# Side-chain changes in a minibinder against an HPt domain-containing protein

The target was an HPt domain-containing protein, with the sequence: MSGANFSKKFIFNEKIDSDYLYSLYEDDYQYIEEIFQTTLAHFDEDYNSIRTAYESNNLLELKKAIHKIKPTFGFVGLPLVQHICKEFEDQCQRAGSSNDLKTEYQQIVTTLAASKDLIATEYNKLKEFNSNFL

The starting binder had the sequence: NKTIEELEEELEERASEMIERWKAGKMPGVTPSDLTYALFNLLAELAGDSSEALDYLAEMFVKVQRRHR

Structure prediction before any mutation:
């Protein structure tokens, strides 16, 4: 009998805080897959809301849109992205116009796009991993 | 100006109510993903500007949702 428990362990990309995810979900990888799917299912709508608010010079809606997407990054183990969202949210509160935030906005858009790609990659890995238990 | 304990209690109450309404079929057209995302939005609402509150409420939310699964 093989006692190899590593065949049942999922390994996240190094940018994901796997210790934090374990503190939330333990080894419930089917639930983790649902969380990642939820994030991806709503990502484009939230991303487009952010872009639209910036392009419309609507700082209140920009702050709201960032505030709305921010929690999901903690739930998928990206606390640094969550922090970056918080910082940008605070910048929206202090700014006089969206043009004052052009550099910060480009940075947040780049960060969000990269995060989506990472989350999608890990989601596909989770799906493959979980299919081995059916 | 709510305490962490007050936020925790409000989250427990509102999240449990939403989950139970969904399970009872009182939210037609709402997928499990939509429900979970609505709960993420509830956390953002309750935490307001506090990153510490958001982190704490995230742990509570997971316990609530897993309890009702």

Nothing here was measured: the structures were predicted, and every binding outcome was inferred from them.

(1) The first round changed E to K at position 59 and Q to F at position 65. In the starting binder, the initial reference, E59 rested against target L24, while Q65 touched and hydrogen-bonded to target Y31. According to the predictions, the pair severely compromised binding and was discarded. K59 only grazed target S23 and L24, F65 found no stable partner, and binder F40 and F61 lost contact with target T72 and F75, respectively. This wider loosening may explain the result, but neither change could be blamed individually.

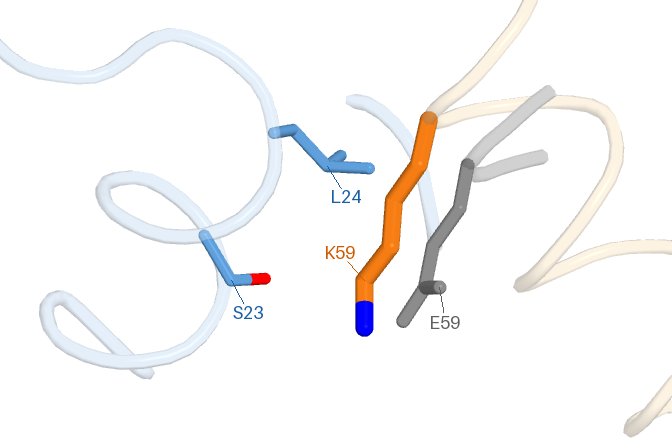
E to K at position 59 near target S23 and L24, with the old side chain in gray, the new one in orange and target residues in blue. Throughout, dashed lines are the polar contacts of just the one model drawn; the text goes by what most predictions agree on, which may be fewer bonds.

(2) A was changed to I at position 58, where the alanine touched only target F75. For this binder, predicted association with the target was favored over the reference. I58 reached target L24, G74 and F75, suggesting that the larger nonpolar side chain filled space a methyl group had left empty. Elsewhere, binder S33 gained hydrogen bonds to target Q37 and T38, while binder Q65 parted from target Y31. The variant became the reference.

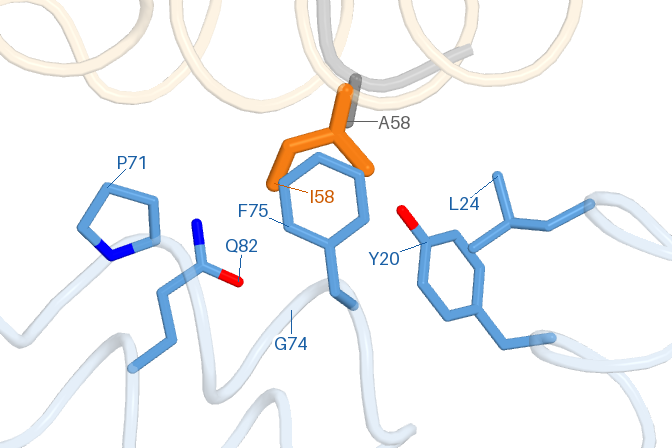
A to I at position 58, with target residues including L24, G74 and F75.

(3) T was changed to N at position 36, which lay against target T38. With asparagine in place, modelled binding stayed about level. N36 kept that contact and added a hydrogen bond to the same threonine, but binder S33 lost both of its hydrogen bonds to the target. The polar gains and losses may have cancelled, and T36 was retained.

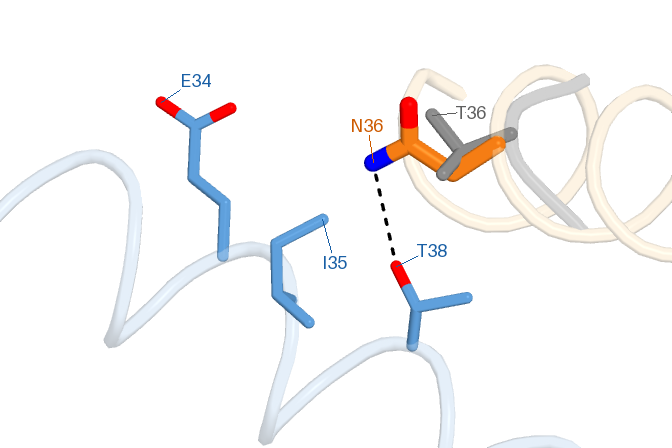
T to N at position 36, beside target E34, I35 and T38.

(4) D was changed to N at position 49, a loop residue that hydrogen-bonded through its backbone to target K86 and lay near the like-charged target E89. The change appeared to have little effect on predicted binding. N49 preserved the backbone bond and removed the charge, while binder S33 again lost its hydrogen bonds. Any relief of repulsion was presumably small or offset, and the reference stood.

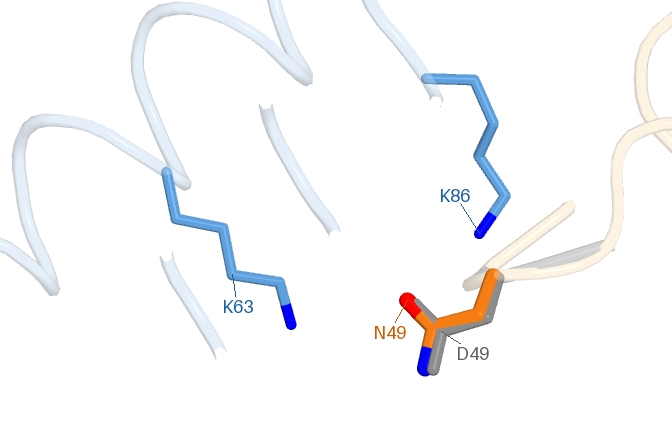
D to N at position 49, beside target K63 and K86.

(5) S was changed to N at position 33, replacing the serine that hydrogen-bonded to target Q37 and T38. Set against the reference, the variant was computed to be a roughly equivalent binder. N33 both touched and hydrogen-bonded to target T38, but made no bond to Q37. Either small polar residue seemed adequate here, and the serine stayed.

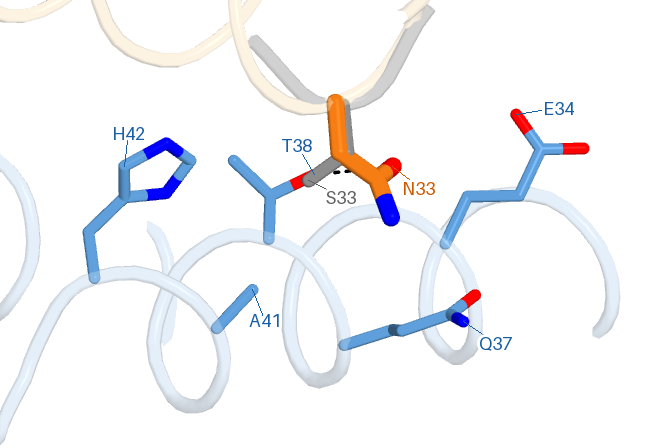
S to N at position 33, with target residues including Q37 and T38.

(6) I was changed to L at position 58, where isoleucine contacted target L24, G74 and F75. In the calculations, the change appeared to compromise binding. L58 kept target G74 and F75 but no longer reached L24, and renewed contacts between binder Q65 and target Y31 did not compensate. Because the two side chains are isomers, shape probably mattered, with isoleucine's branch near the backbone fitting better. I58 was kept.

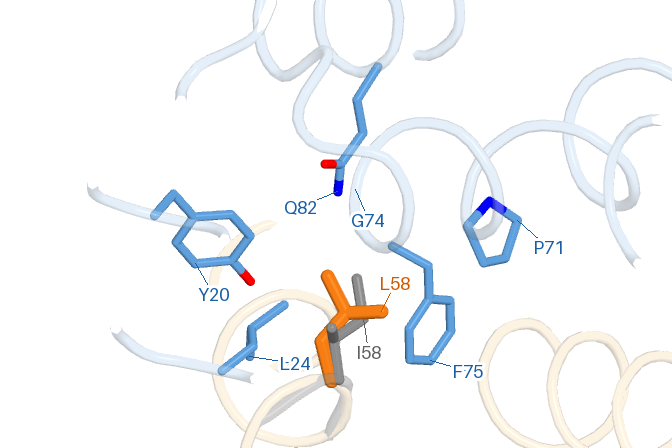
I to L at position 58, with target residues including L24, G74 and F75.

(7) This round combined F to L at position 40 with D to I at position 49. F40 sat among target I35, T38, T72 and F75, and D49 bonded to target K86 close to E89. Predicted association was strongly disfavored relative to the reference, and the pair was dropped. The variant could not be placed reliably on the target, so its contacts were unknown. A smaller side chain in the hydrophobic patch, a branched nonpolar one in the loop, or both might have been responsible.

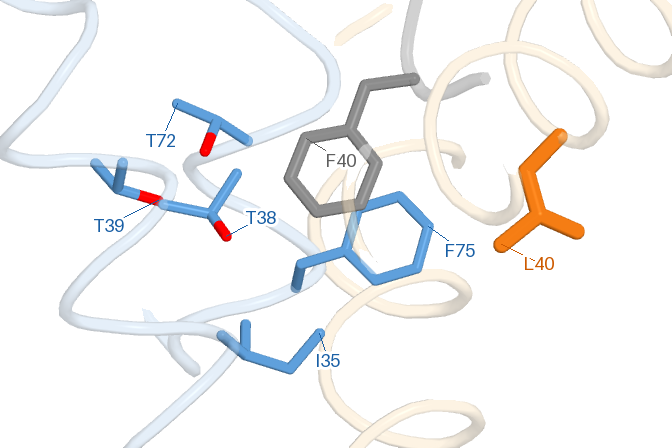
F to L at position 40, overlaid on the earlier design's pose, with target I35, T38, T39, T72 and F75.

(8) Y was changed to A at position 56, together with R to E at position 66. Y56 had no consistent contact with the target, whereas R66 formed a salt bridge with target E26 and leaned on Y31. With both changes in place, predicted binding rose, and the variant became the reference. Neither new residue engaged the target steadily, and several other contacts disappeared, including a salt bridge from binder R69 to target E34. The contacts did not explain the gain, and neither change could be credited alone.

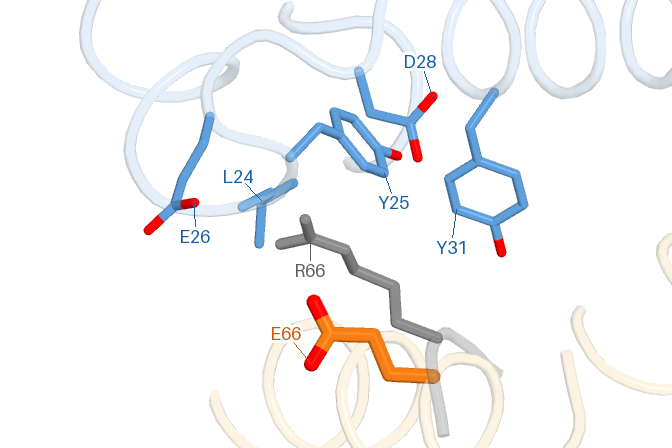
R to E at position 66, with target residues including E26, D28 and Y31.

(9) F to W at position 40 was paired with E to P at position 59. In the new reference, F40 touched target I35, T72 and F75, and E59 touched target L24. The pair appeared to leave predicted binding essentially unaltered and was not adopted. W40 kept all the phenylalanine's partners and added target T38, while P59 still met target L24. The patch seemed to accommodate a larger ring, although a benefit could have masked the strain that proline usually imposes on a helix.

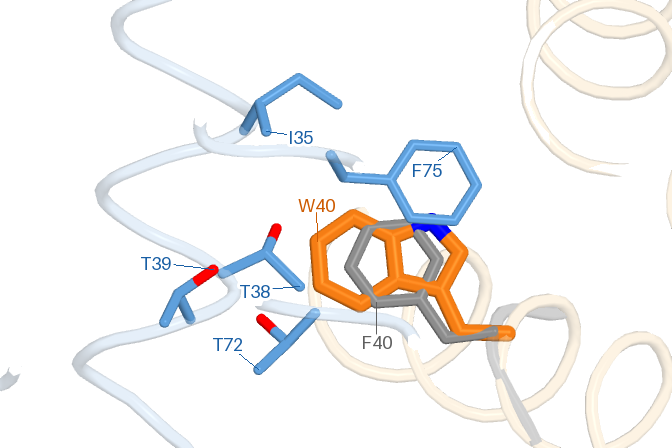
F to W at position 40, among target I35, T38, T39, T72 and F75.

(10) F was changed to W at position 61, and R to I at position 69. F61 lay against target F75, while R69 formed a salt bridge with target D28 and touched Y31. Compared with the reference, the variant was a weaker binder in the predictions and was set aside. W61 still met target F75, but I69 had no lasting contact. Binder R67 took over the arginine's partners, and binder I58 lost target G74. Crowding by tryptophan or imperfect replacement of R69 could each have contributed.

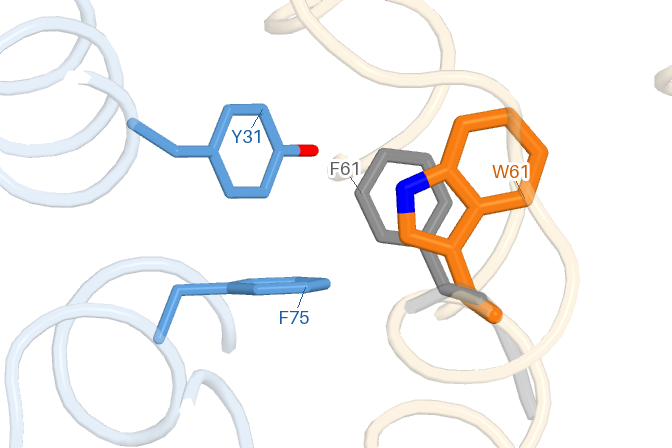
F to W at position 61, beside target Y31 and F75.

(11) S was changed to E at position 51, where serine only brushed target K86. By the predictions, the change appeared neutral. The longer E51 lay along that lysine and hydrogen-bonded to target H83. Such polar contacts may only have repaid the cost of displacing water and ordering a flexible side chain. The reference was unchanged.

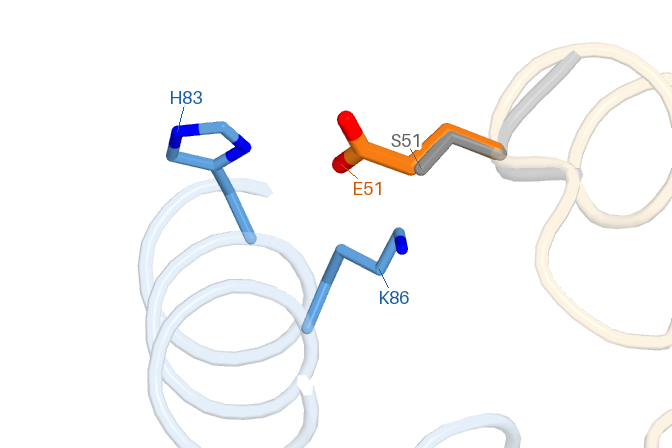
S to E at position 51, beside target H83 and K86.

(12) L to Q at position 54 accompanied Q to F at position 65. L54 rested on target K70 and P71, and Q65 now only skimmed target Y31. For the binder carrying both, computed association was disfavored relative to the reference, so neither was kept. Q54 retained the same neighbors and F65 settled against target Y31, while binder A44 lost its packing against target H67. A polar amide may have suited the proline ring and the lysine's hydrocarbon stem less well than leucine, though the two changes were not separated.

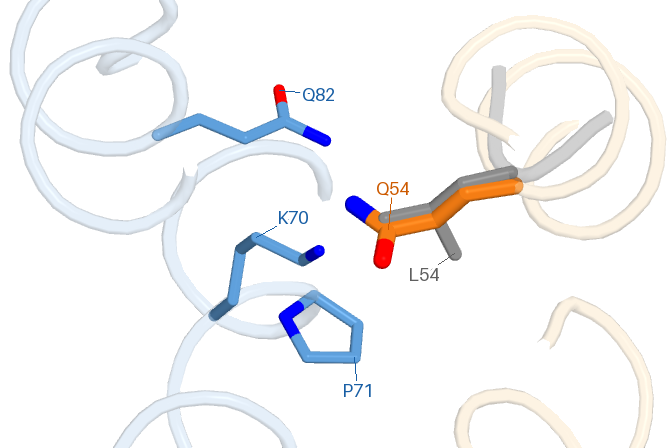
L to Q at position 54, beside target K70, P71 and Q82.

(13) V was changed to L at position 62, which contacted target L24 and Y25. With leucine in place, predicted binding fell. L62 nevertheless kept both partners and also reached target Y31 and F75, so lost contacts did not account for the decline. The bulkier side chain may have fitted with some strain, and V62 was retained.

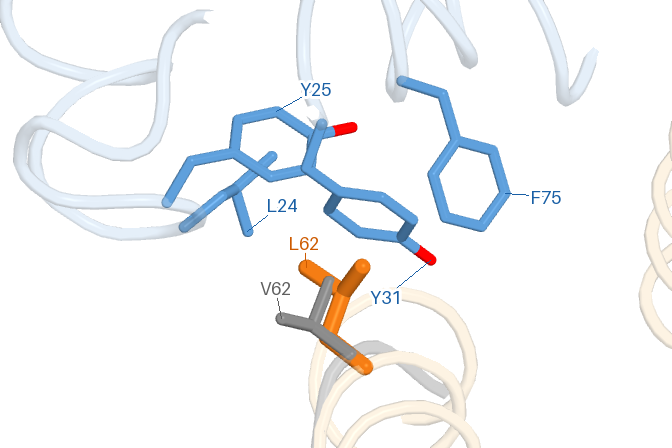
V to L at position 62, among target L24, Y25, Y31 and F75.

(14) This round joined S to Y at position 51 with F to V at position 61. S51 had scarcely reached target K86, and F61 adjoined target F75. Together the changes appeared to have no appreciable effect on modelled binding and were not carried forward. Y51 spread across target Q82, H83 and K86, hydrogen-bonding to the glutamine, and V61 still touched target F75. Either both positions were permissive, or a gain at one balanced a loss at the other.

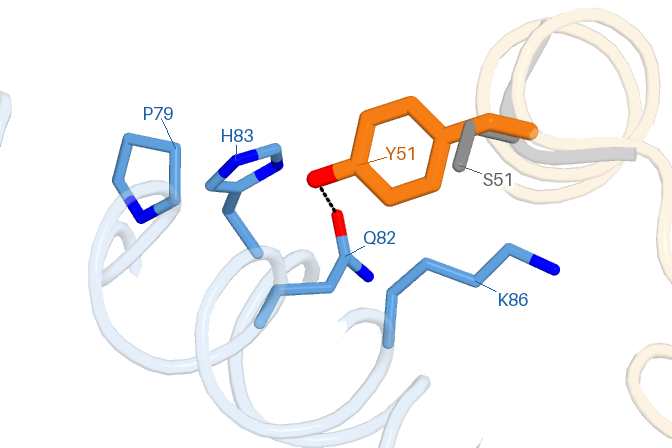
S to Y at position 51, beside target P79, Q82, H83 and K86.

(15) F to W at position 40 was tested alone, replacing the ring that touched target I35, T72 and F75. Set against the reference, this variant was predicted to bind about equally well. W40 again added target T38, while binder L43 gained target P71 and binder A44 packed less closely against target H67. The site apparently accepted either aromatic residue, making a large hidden benefit in round 9 unlikely. F40 remained.

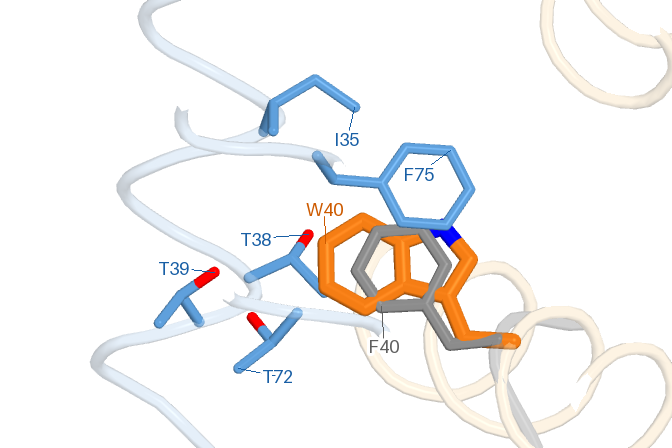
F to W at position 40, with target I35, T38, T39, T72 and F75.

(16) F was changed to E at position 61, removing an aromatic contact with target F75. According to the calculations, the change appeared neutral for binding. E61 still touched that ring, presumably through its methylene groups, and binder L43 and V62 gained contacts with target P71 and F75, respectively. Tolerance of a charge suggested that position 61 lay at the rim of the hydrophobic patch. The reference stood.

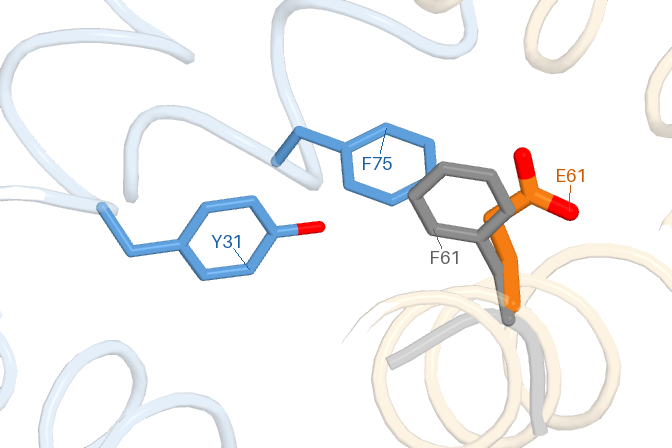
F to E at position 61, beside target Y31 and F75.

(17) L was changed to F at position 43, another neighbor of target F75. Predicted association was heavily disfavored relative to the reference, and the change was rejected. F43 touched both target P71 and F75, but binder Y37, A44 and L54 lost their packing against target T38, H67 and K70, respectively. The rigid ring was probably too large for this space and disturbed the surrounding fit, despite new polar contacts elsewhere.

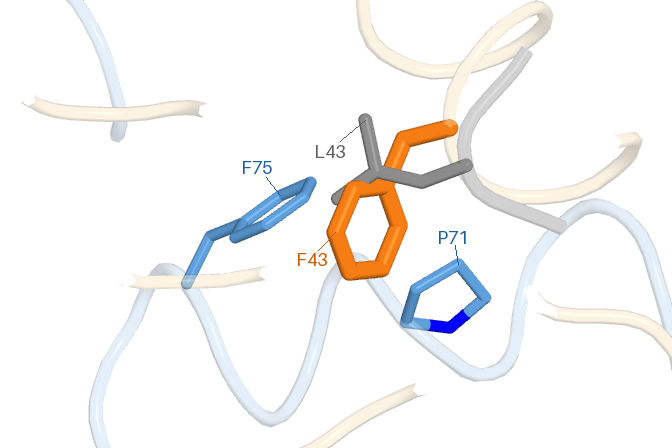
L to F at position 43, beside target P71 and F75.

(18) Y was changed to N at position 37, and R to V at position 69. Y37 lay across target T38, H42 and D46 and hydrogen-bonded to the aspartate, while R69 engaged target D28 and Y31. With these changes in place, predicted binding fell sharply, and both were discarded. N37 touched only target H42, and V69 had no stable partner. The shorter side chains probably could not span the same distances, although their shares of the loss were unresolved.

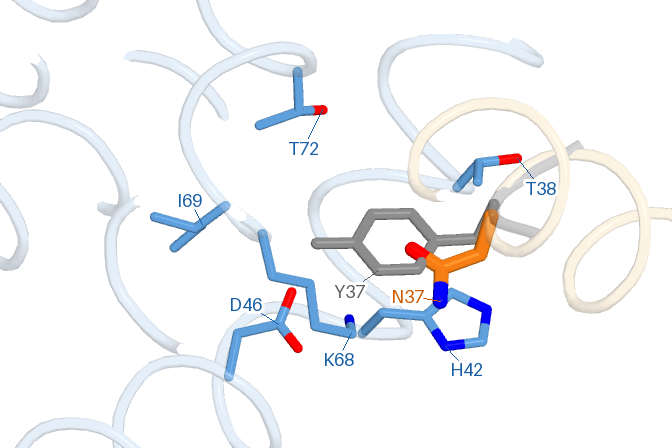
Y to N at position 37, with target residues including T38, H42 and D46.

The best design overall was the reference from round 8, which was predicted to bind far better than the starting binder and had a confidently modelled interface. It carried Y to A at position 56, A to I at position 58 and R to E at position 66.

Its sequence was: NKTIEELEEELEERASEMIERWKAGKMPGVTPSDLTYALFNLLAELAGDSSEALDALIEMFVKVQERHR

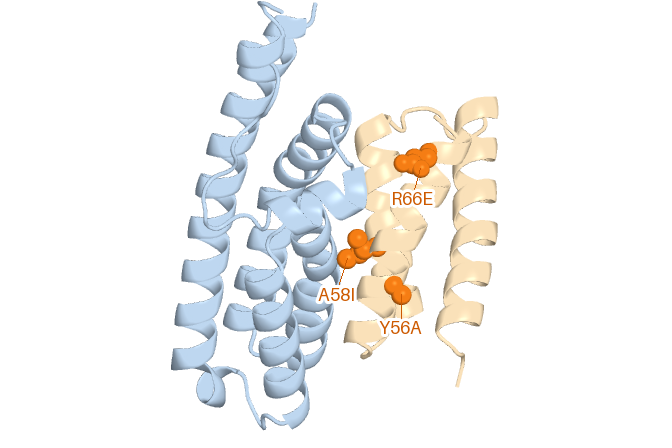
The final complex, with the target in pale blue, the binder in pale orange and side chains that differ from the start as orange spheres.

The predictions favored a closely fitted nonpolar surface around target F75, extending to L24, Y25, I35 and P71. On the binder, this meant isoleucine at position 58 rather than alanine or leucine, an aromatic F or W at 40, leucine at 43 and valine at 62. Extra bulk at 43 or 62 was best avoided, since the larger side chains touched more target residues yet lowered predicted binding. Leucine at 54, against target K70 and P71, also seemed worth keeping, on the evidence of one paired change.

Around that core, the favored design kept a tyrosine at 37, reaching target H42 and D46, and an arginine at 69, pairing with target D28. Variants that replaced these residues, or placed phenylalanine at 65, were predicted to bind less well, though always with a second change present. Binder positions 33, 36, 51 and 61 tolerated the polar alternatives tried, as 49 tolerated asparagine, but none offered a predicted gain. Alanine at 56 and glutamate at 66 were favored as a pair, without either making steady contact with the target.